The target is mammalian ribosomal protein L23a, a component of the large ribosomal subunit. The site is a largely hydrophobic patch where a helix meets a strand and neighboring loops, and the binder is a nanobody.

Target sequence: MKKIEDNNTLVFIVEVKANKHQIKQAVKKLYDIDVAKVNTLIRPDGEKKAYVRLTPDYDALDVANKIGII

Starting nanobody: QVQLVESGGGVVQPGRSLRLSCAASGSISSFKVLGWYRQAPGKQRELVASIATAVGITNYADSVKGRFTISRDNSKNTMYLQMNSLKPEDTAVYYCYASLNGRPLVSPDDPDAYWGQGTQVTVSS

Modelled complex:
């Protein structure tokens, strides 16, 4: 599954109960980065994906390598 | 007041698997971050894996990516570290930790962190 999308965006699998605000705050705290926007979707199999767009100060590929999601 | 107890360590051959468990005396859902650190002799304690409990996001050290998996079972107040394809370099004392403040890179000095006693994992021929 792709962990990075276009537009400086990281992709996470999260718990269904997690809302966008919780995800934004968790990502900021967990990785010490700034988040521009969070979008979520729930797949037909019940998994929730979070698309976390970073601010221009952060490069998604660099962050993904540092935090070990790729 | 919260106690963490690791189990599942042992001596194994390279390429084998182990699963570590960390049982908590209280609800693990009250912690913001759960995780595993390890310390080899003469080295600094290093993060192995962590999970942000509110959202289920995981983080792994580069040296273990693709081989180790952190998970949890809230109904048993237990978190796990599945360690596959073990290497001699994975030999260390493994500590579970839990943090109330949401910081995944918790130092031993963090007053909001709780640590287990450690379990030895030895990978040797």
């Amino acid at each position: 599954m792709k962990k990075i999308e276009d537009n400086n965006t990281l992709v996470f699998i999260v718990e269904v109960k997690a809302n966008k605000h919780q995800i934004k705050q968790a990502v900021k705290k967990l990785y010490d980065i700034d988040v521009a926007k969070v979008n979520t979707l729930i797949r037909p199999d019940g998994e929730k994906k979070a698309y976390v767009r970073l601010t221009p100060d952060y490069d998604a590929l660099d962050v993904a390598n540092k935090i070990g999601i790729i | 007041q919260v106690q963490l107890v690791e189990s599942g360590g042992g001596v194994v051959q390279p390429g084998r698997s182990l699963r570590l468990s960390c049982a908590a005396s209280g609800s693990i859902s009250s912690f913001k971050v759960l995780g595993w650190y390890r310390q080899a002799p003469g080295k600094q304690r290093e993060l192995v894996a962590s999970i942000a409990t509110a959202v289920g996001i995981t983080n792994y050290a580069d040296s273990v990516k693709g081989r180790f998996t952190i998970s949890r079972d809230n109904s048993k107040n237990t978190m796990y570290l599945q360690m596959n394809s073990l290497k001699p370099e994975d030999t260390a004392v493994y500590y579970c930790y839990a943090s109330l403040n949401g910081r995944p890179l918790v130092s031993p000095d963090d007053p909001d962190a709780y640590w287990g006693q450690g379990t030895q994992v030895t990978v040797s021929s």

Nothing here has been made or tested; structures and outcomes alike are computed. Numbering is sequential along each chain rather than by an antibody scheme.

At the start, the binder's CDR2 loop makes most of the contacts, while its framework R72 forms a salt bridge with target E15. Each variant is built on and compared with the best design so far, called the reference.

## Serine at 57

What follows from I to S at position 57, in CDR2?

Prediction: The variant ranks worse. Binder I57 lies against target F12, V14, L30 and Y31, and a small polar serine probably cannot cover that greasy surface. The variant has no reliable pose.

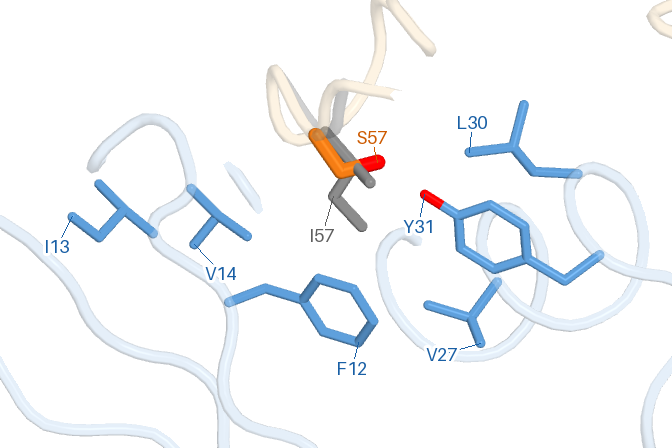
I to S at position 57 near target F12, V14, L30 and Y31, with the old side chain gray, the new one orange and target residues blue. In every panel, a dashed line is a polar contact in that particular model; the text goes by what most predictions agree on, which may be fewer bonds.

## Tryptophan at 50

How does a bulky CDR2 mutation, S to W at position 50, fare?

Prediction: Computed binding is about the same. Serine grazes target L30, whereas tryptophan rests on target I69 in a shifted pose. Binder N59 and L105 gain contacts, but binder I57 and P104 lose their packing on target L30, so gains and losses may cancel.

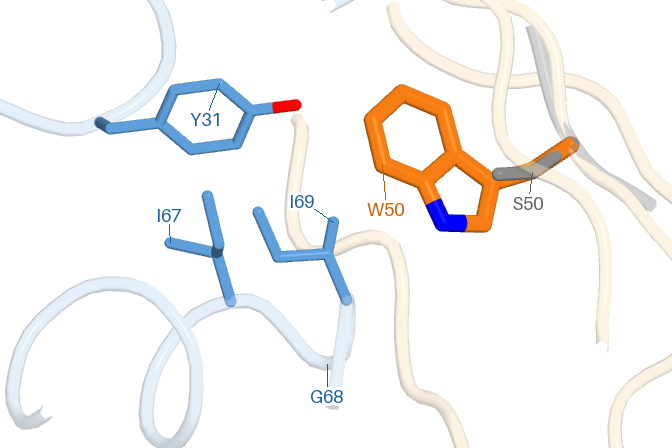
S to W at position 50, with target Y31, G68 and I69.

## Positions 55 and 101

What if V to L at position 55 comes with N to D at position 101?

Prediction: The pair ranks lower. Binder V55 nestles among target A18, Q22, I23 and A26 and forms a backbone hydrogen bond with target E15, while N101 in CDR3 only brushes target K29. Leucine may fit poorly, but the pose is uncertain and neither mutation can be blamed alone.

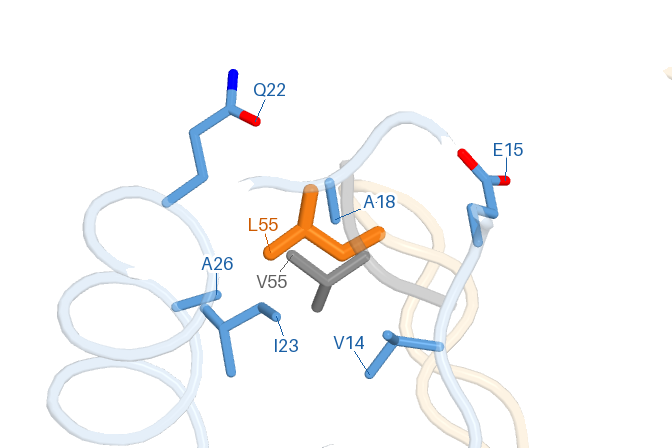
V to L at position 55, with target E15, A18, Q22, I23 and A26.

## Glycine at 52

What does A to G at position 52, in CDR2, do?

Prediction: The rank hardly moves. A marginal contact with target L30 disappears and the pose shifts. Binder N59 gains a hydrogen bond to target Y31 and packing on target I69, perhaps compensating as binder I57 leaves target V14.

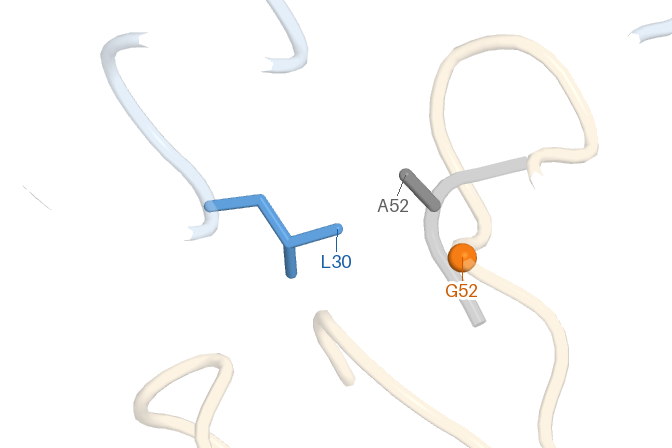
A to G at position 52, with target L30.

## Valine at 57

What about the conservative I to V at position 57?

Prediction: Computed binding goes down, with no dependable pose. Valine is hydrophobic but one carbon shorter. Together with the serine result, this suggests that the patch around target F12 and V14 needs isoleucine's reach.

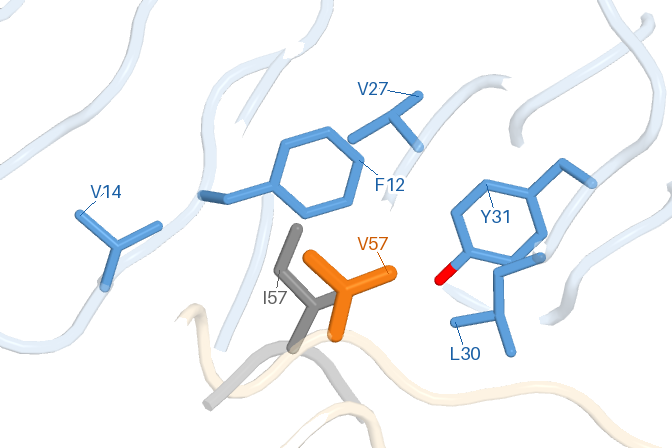
I to V at position 57, with target F12, V14, L30 and Y31.

## Asparagine at 102

In CDR3, what comes of G to N at position 102?

Prediction: The variant ranks about level with the reference. Glycine only skims target K29 and L30. Asparagine cannot be placed with confidence, so contacts do not explain the tie.

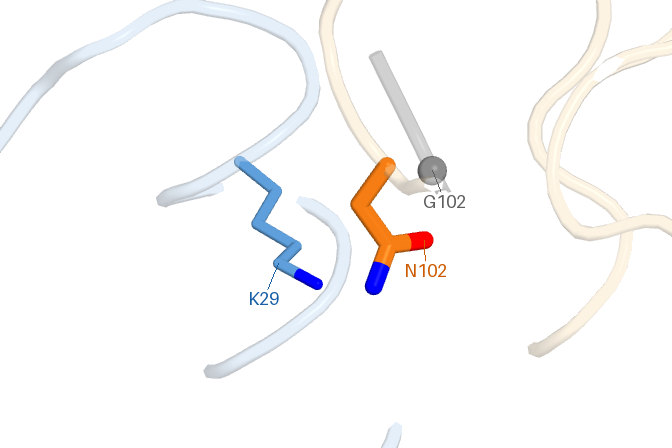
G to N at position 102, with target K29.

## Positions 54 and 102

How do A to I at position 54 and G to L at position 102 fare together?

Prediction: This variant ranks better and becomes the reference. In CDR2, A54 hardly reaches the target, whereas I54 leans on target Q22. Binder L102 covers A26, K29 and L30 on the target helix, where glycine offers almost nothing, although binder I57 and P104 lose their packing on L30. Added hydrophobic burial probably helps, but this variant cannot divide the credit.

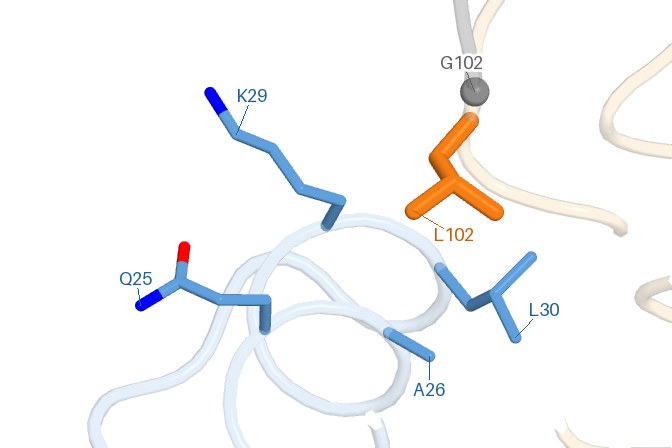
G to L at position 102, with target A26, K29 and L30.

## Valine at 102

Where does L to V at position 102 land?

Prediction: It is disfavored by the calculation. No reliable pose emerges, but the shorter valine plausibly fails to span target A26, K29 and L30 as leucine does.

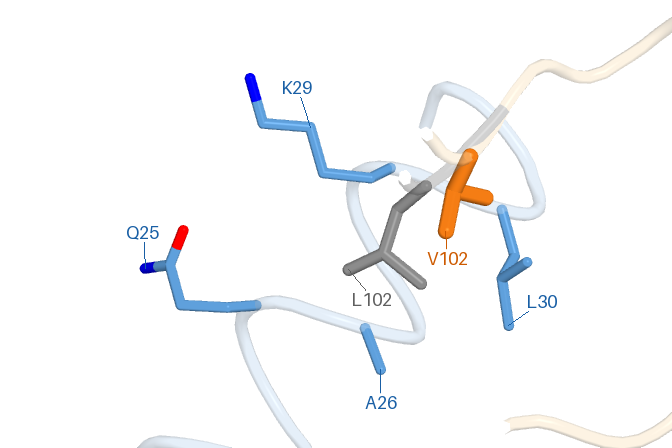
L to V at position 102, with target A26, K29 and L30.

## Isoleucine at 55

What does one extra carbon do, in V to I at position 55?

Prediction: Predicted affinity decreases, and the pose is uncertain. Both variants that enlarge binder V55 rank lower, which suggests little spare room among target A18, Q22, I23 and A26.

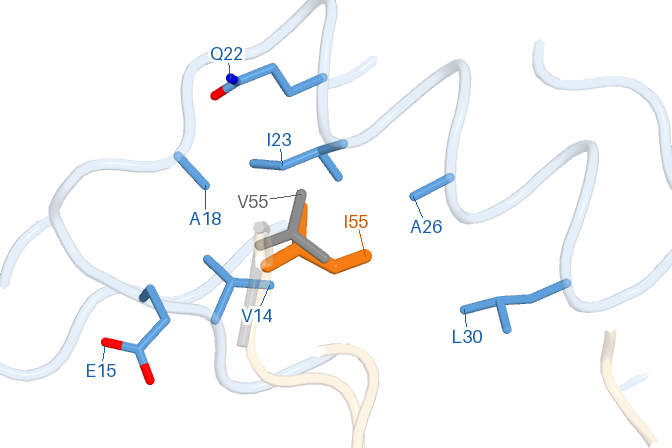
V to I at position 55, with target A18, Q22, I23 and A26.

## Glutamine at 59

How does CDR2 respond to N to Q at position 59?

Prediction: Computed binding holds steady. In the reference, asparagine hydrogen bonds to target K2; the longer glutamine lies against target Y31 instead, apparently an even trade.

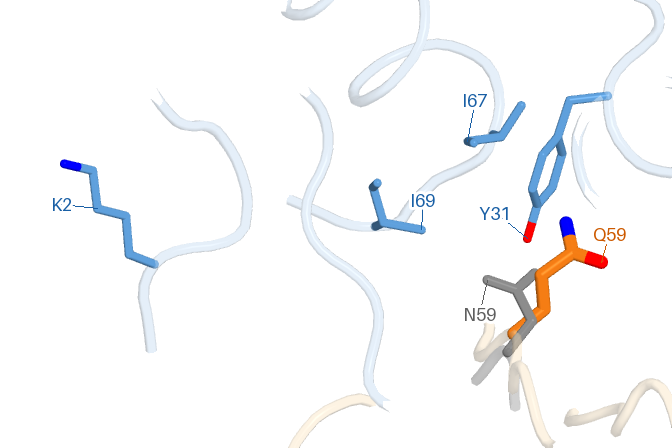
N to Q at position 59, with target K2 and Y31.

## Glutamine at 56

What happens with G to Q at position 56, also in CDR2?

Prediction: The variant ranks far worse and lacks a trustworthy pose. Glycine makes only slight contact with target I13 and E15, but it sits between binder V55 and I57. A side chain here may collide with the target or distort the loop carrying both.

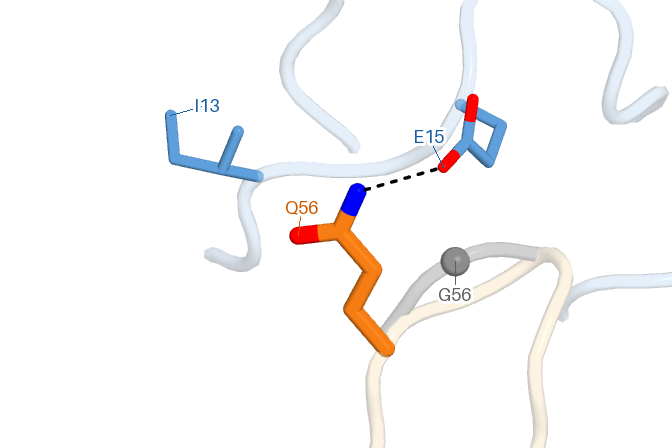
G to Q at position 56, with target I13 and E15.

## Positions 102 and 104

What if leucine moves along CDR3, through L to G at position 102 and P to L at position 104?

Prediction: Computed binding goes down. Binder G102 forms a backbone hydrogen bond with target L30. Binder L104, replacing a loosely touching proline, meets target Y31, to which binder N59 now hydrogen bonds. However, the leucine packing on the helix is gone and binder I54 leaves target Q22. These losses probably outweigh the gains, though neither mutation is isolated.

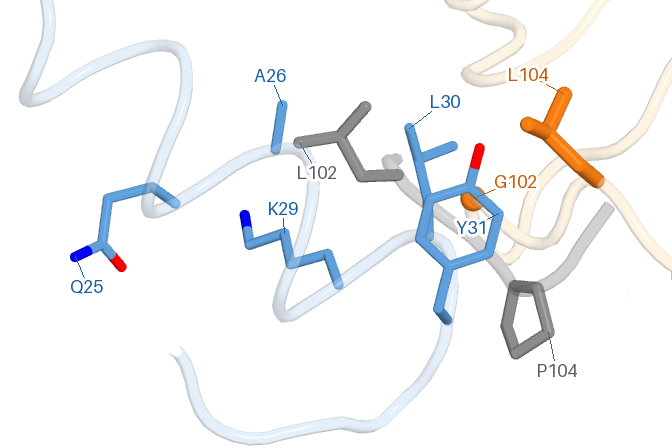
L to G at position 102 and P to L at position 104, with target A26, K29, L30 and Y31.

## Serine at 56

How does a small side chain fare, in G to S at position 56?

Prediction: Predicted affinity decreases sharply, with no convincing pose. Since serine and glutamine both cost so much, this spot beside target E15 seems to require glycine's tiny size or backbone freedom.

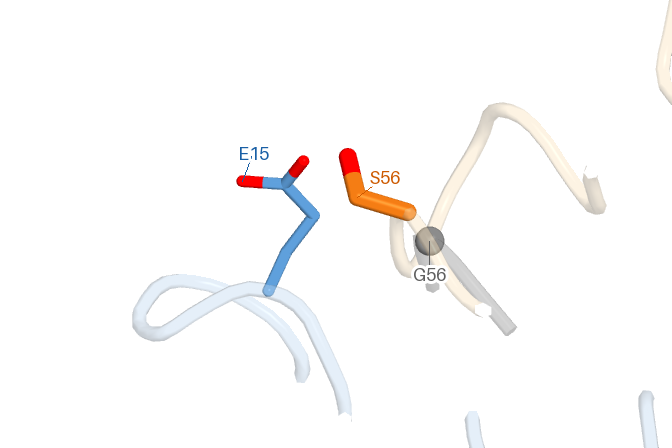
G to S at position 56, with target E15.

## Alanine at 58

What is the effect of T to A at position 58, in CDR2?

Prediction: It ranks lower, and its pose is unsettled. In the reference, threonine merely grazes target M1 and K2, so contacts explain little. Its branched side chain may support the binder's local strand shape.

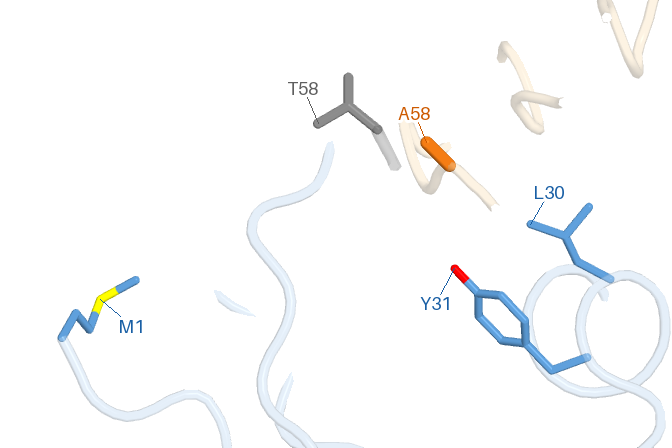
T to A at position 58, with target M1, L30 and Y31.

## Glutamate at 59

What does a charge do, in N to E at position 59?

Prediction: Predicted affinity is essentially unchanged. Glutamate exchanges the hydrogen bond to target K2 for a hydrogen bond and packing with target Y31, and binder I57 regains target L30. Extra contacts need not raise the rank, perhaps because taking a charge out of water has a cost.

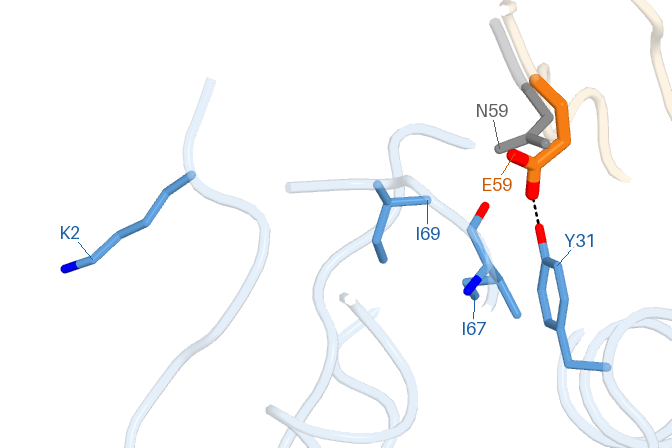
N to E at position 59, with target K2 and Y31.

## Phenylalanine at 104

What about P to F at position 104?

Prediction: The variant ranks far higher and becomes the reference. Proline barely reaches target K29 and L30, whereas phenylalanine settles against target L30 and Y31, and binder I57 returns to L30. The broad ring probably buries this leucine and tyrosine surface well, extending the patch that binder L102 covers.

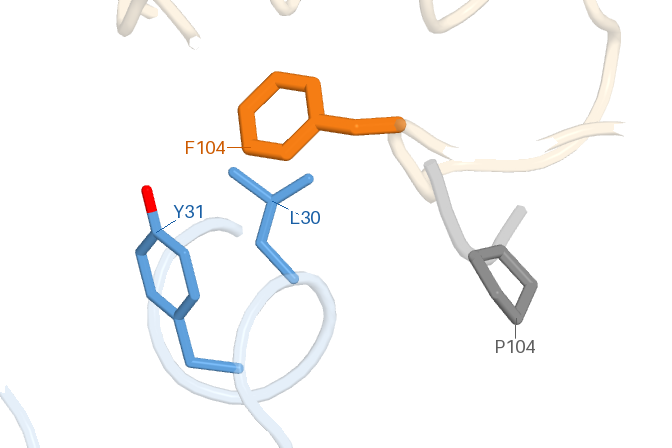
P to F at position 104, with target L30 and Y31.

## Aspartate at 32

What follows from a charge reversal in CDR1, K to D at position 32?

Prediction: The calculation favors it, and the mutation is kept. Neither residue touches the target consistently, so contacts do not explain the gain. Longer-range attraction to this lysine-rich target is one possibility.

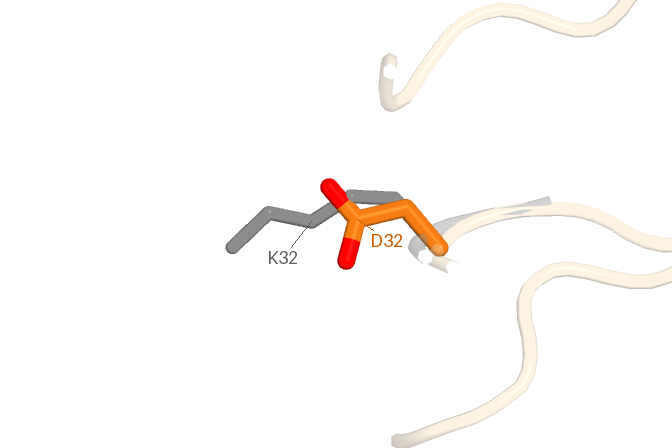
K to D at position 32, with no target residue close enough to draw.

## What the target wants

The best design combines A to I at position 54, G to L at position 102, P to F at position 104 and K to D at position 32. It ranks far better than the start, and its interface is predicted with confidence.

Final nanobody: QVQLVESGGGVVQPGRSLRLSCAASGSISSFDVLGWYRQAPGKQRELVASIATIVGITNYADSVKGRFTISRDNSKNTMYLQMNSLKPEDTAVYYCYASLNLRFLVSPDDPDAYWGQGTQVTVSS

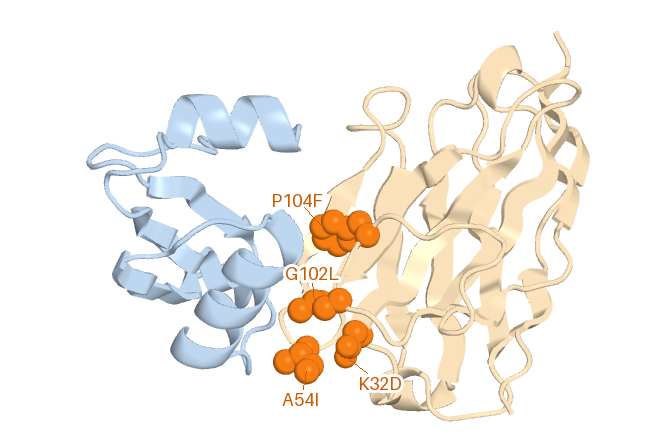
The final complex, with the target pale blue, the binder pale orange and side chains that differ from the start as orange spheres.

The predictions favor a closely fitted, hydrophobic CDR2: valine at 55 among target A18, Q22, I23 and A26, glycine at 56, and isoleucine at 57 on target F12 and V14. Binder I54 adds contact with target Q22, though its separate value is unknown. In CDR3, they favor large hydrophobic side chains along the target helix, with leucine at 102 and phenylalanine at 104.

At the edges, binder R72 pairs with target E15, and binder K65 hydrogen bonds to the backbone of target G68, though neither is varied here. The calculation prefers aspartate to lysine at binder position 32 and accepts asparagine, glutamine or glutamate at 59. It argues against enlarging binder V55, against shortening binder I57, T58 or L102, and most strongly against adding a side chain at position 56.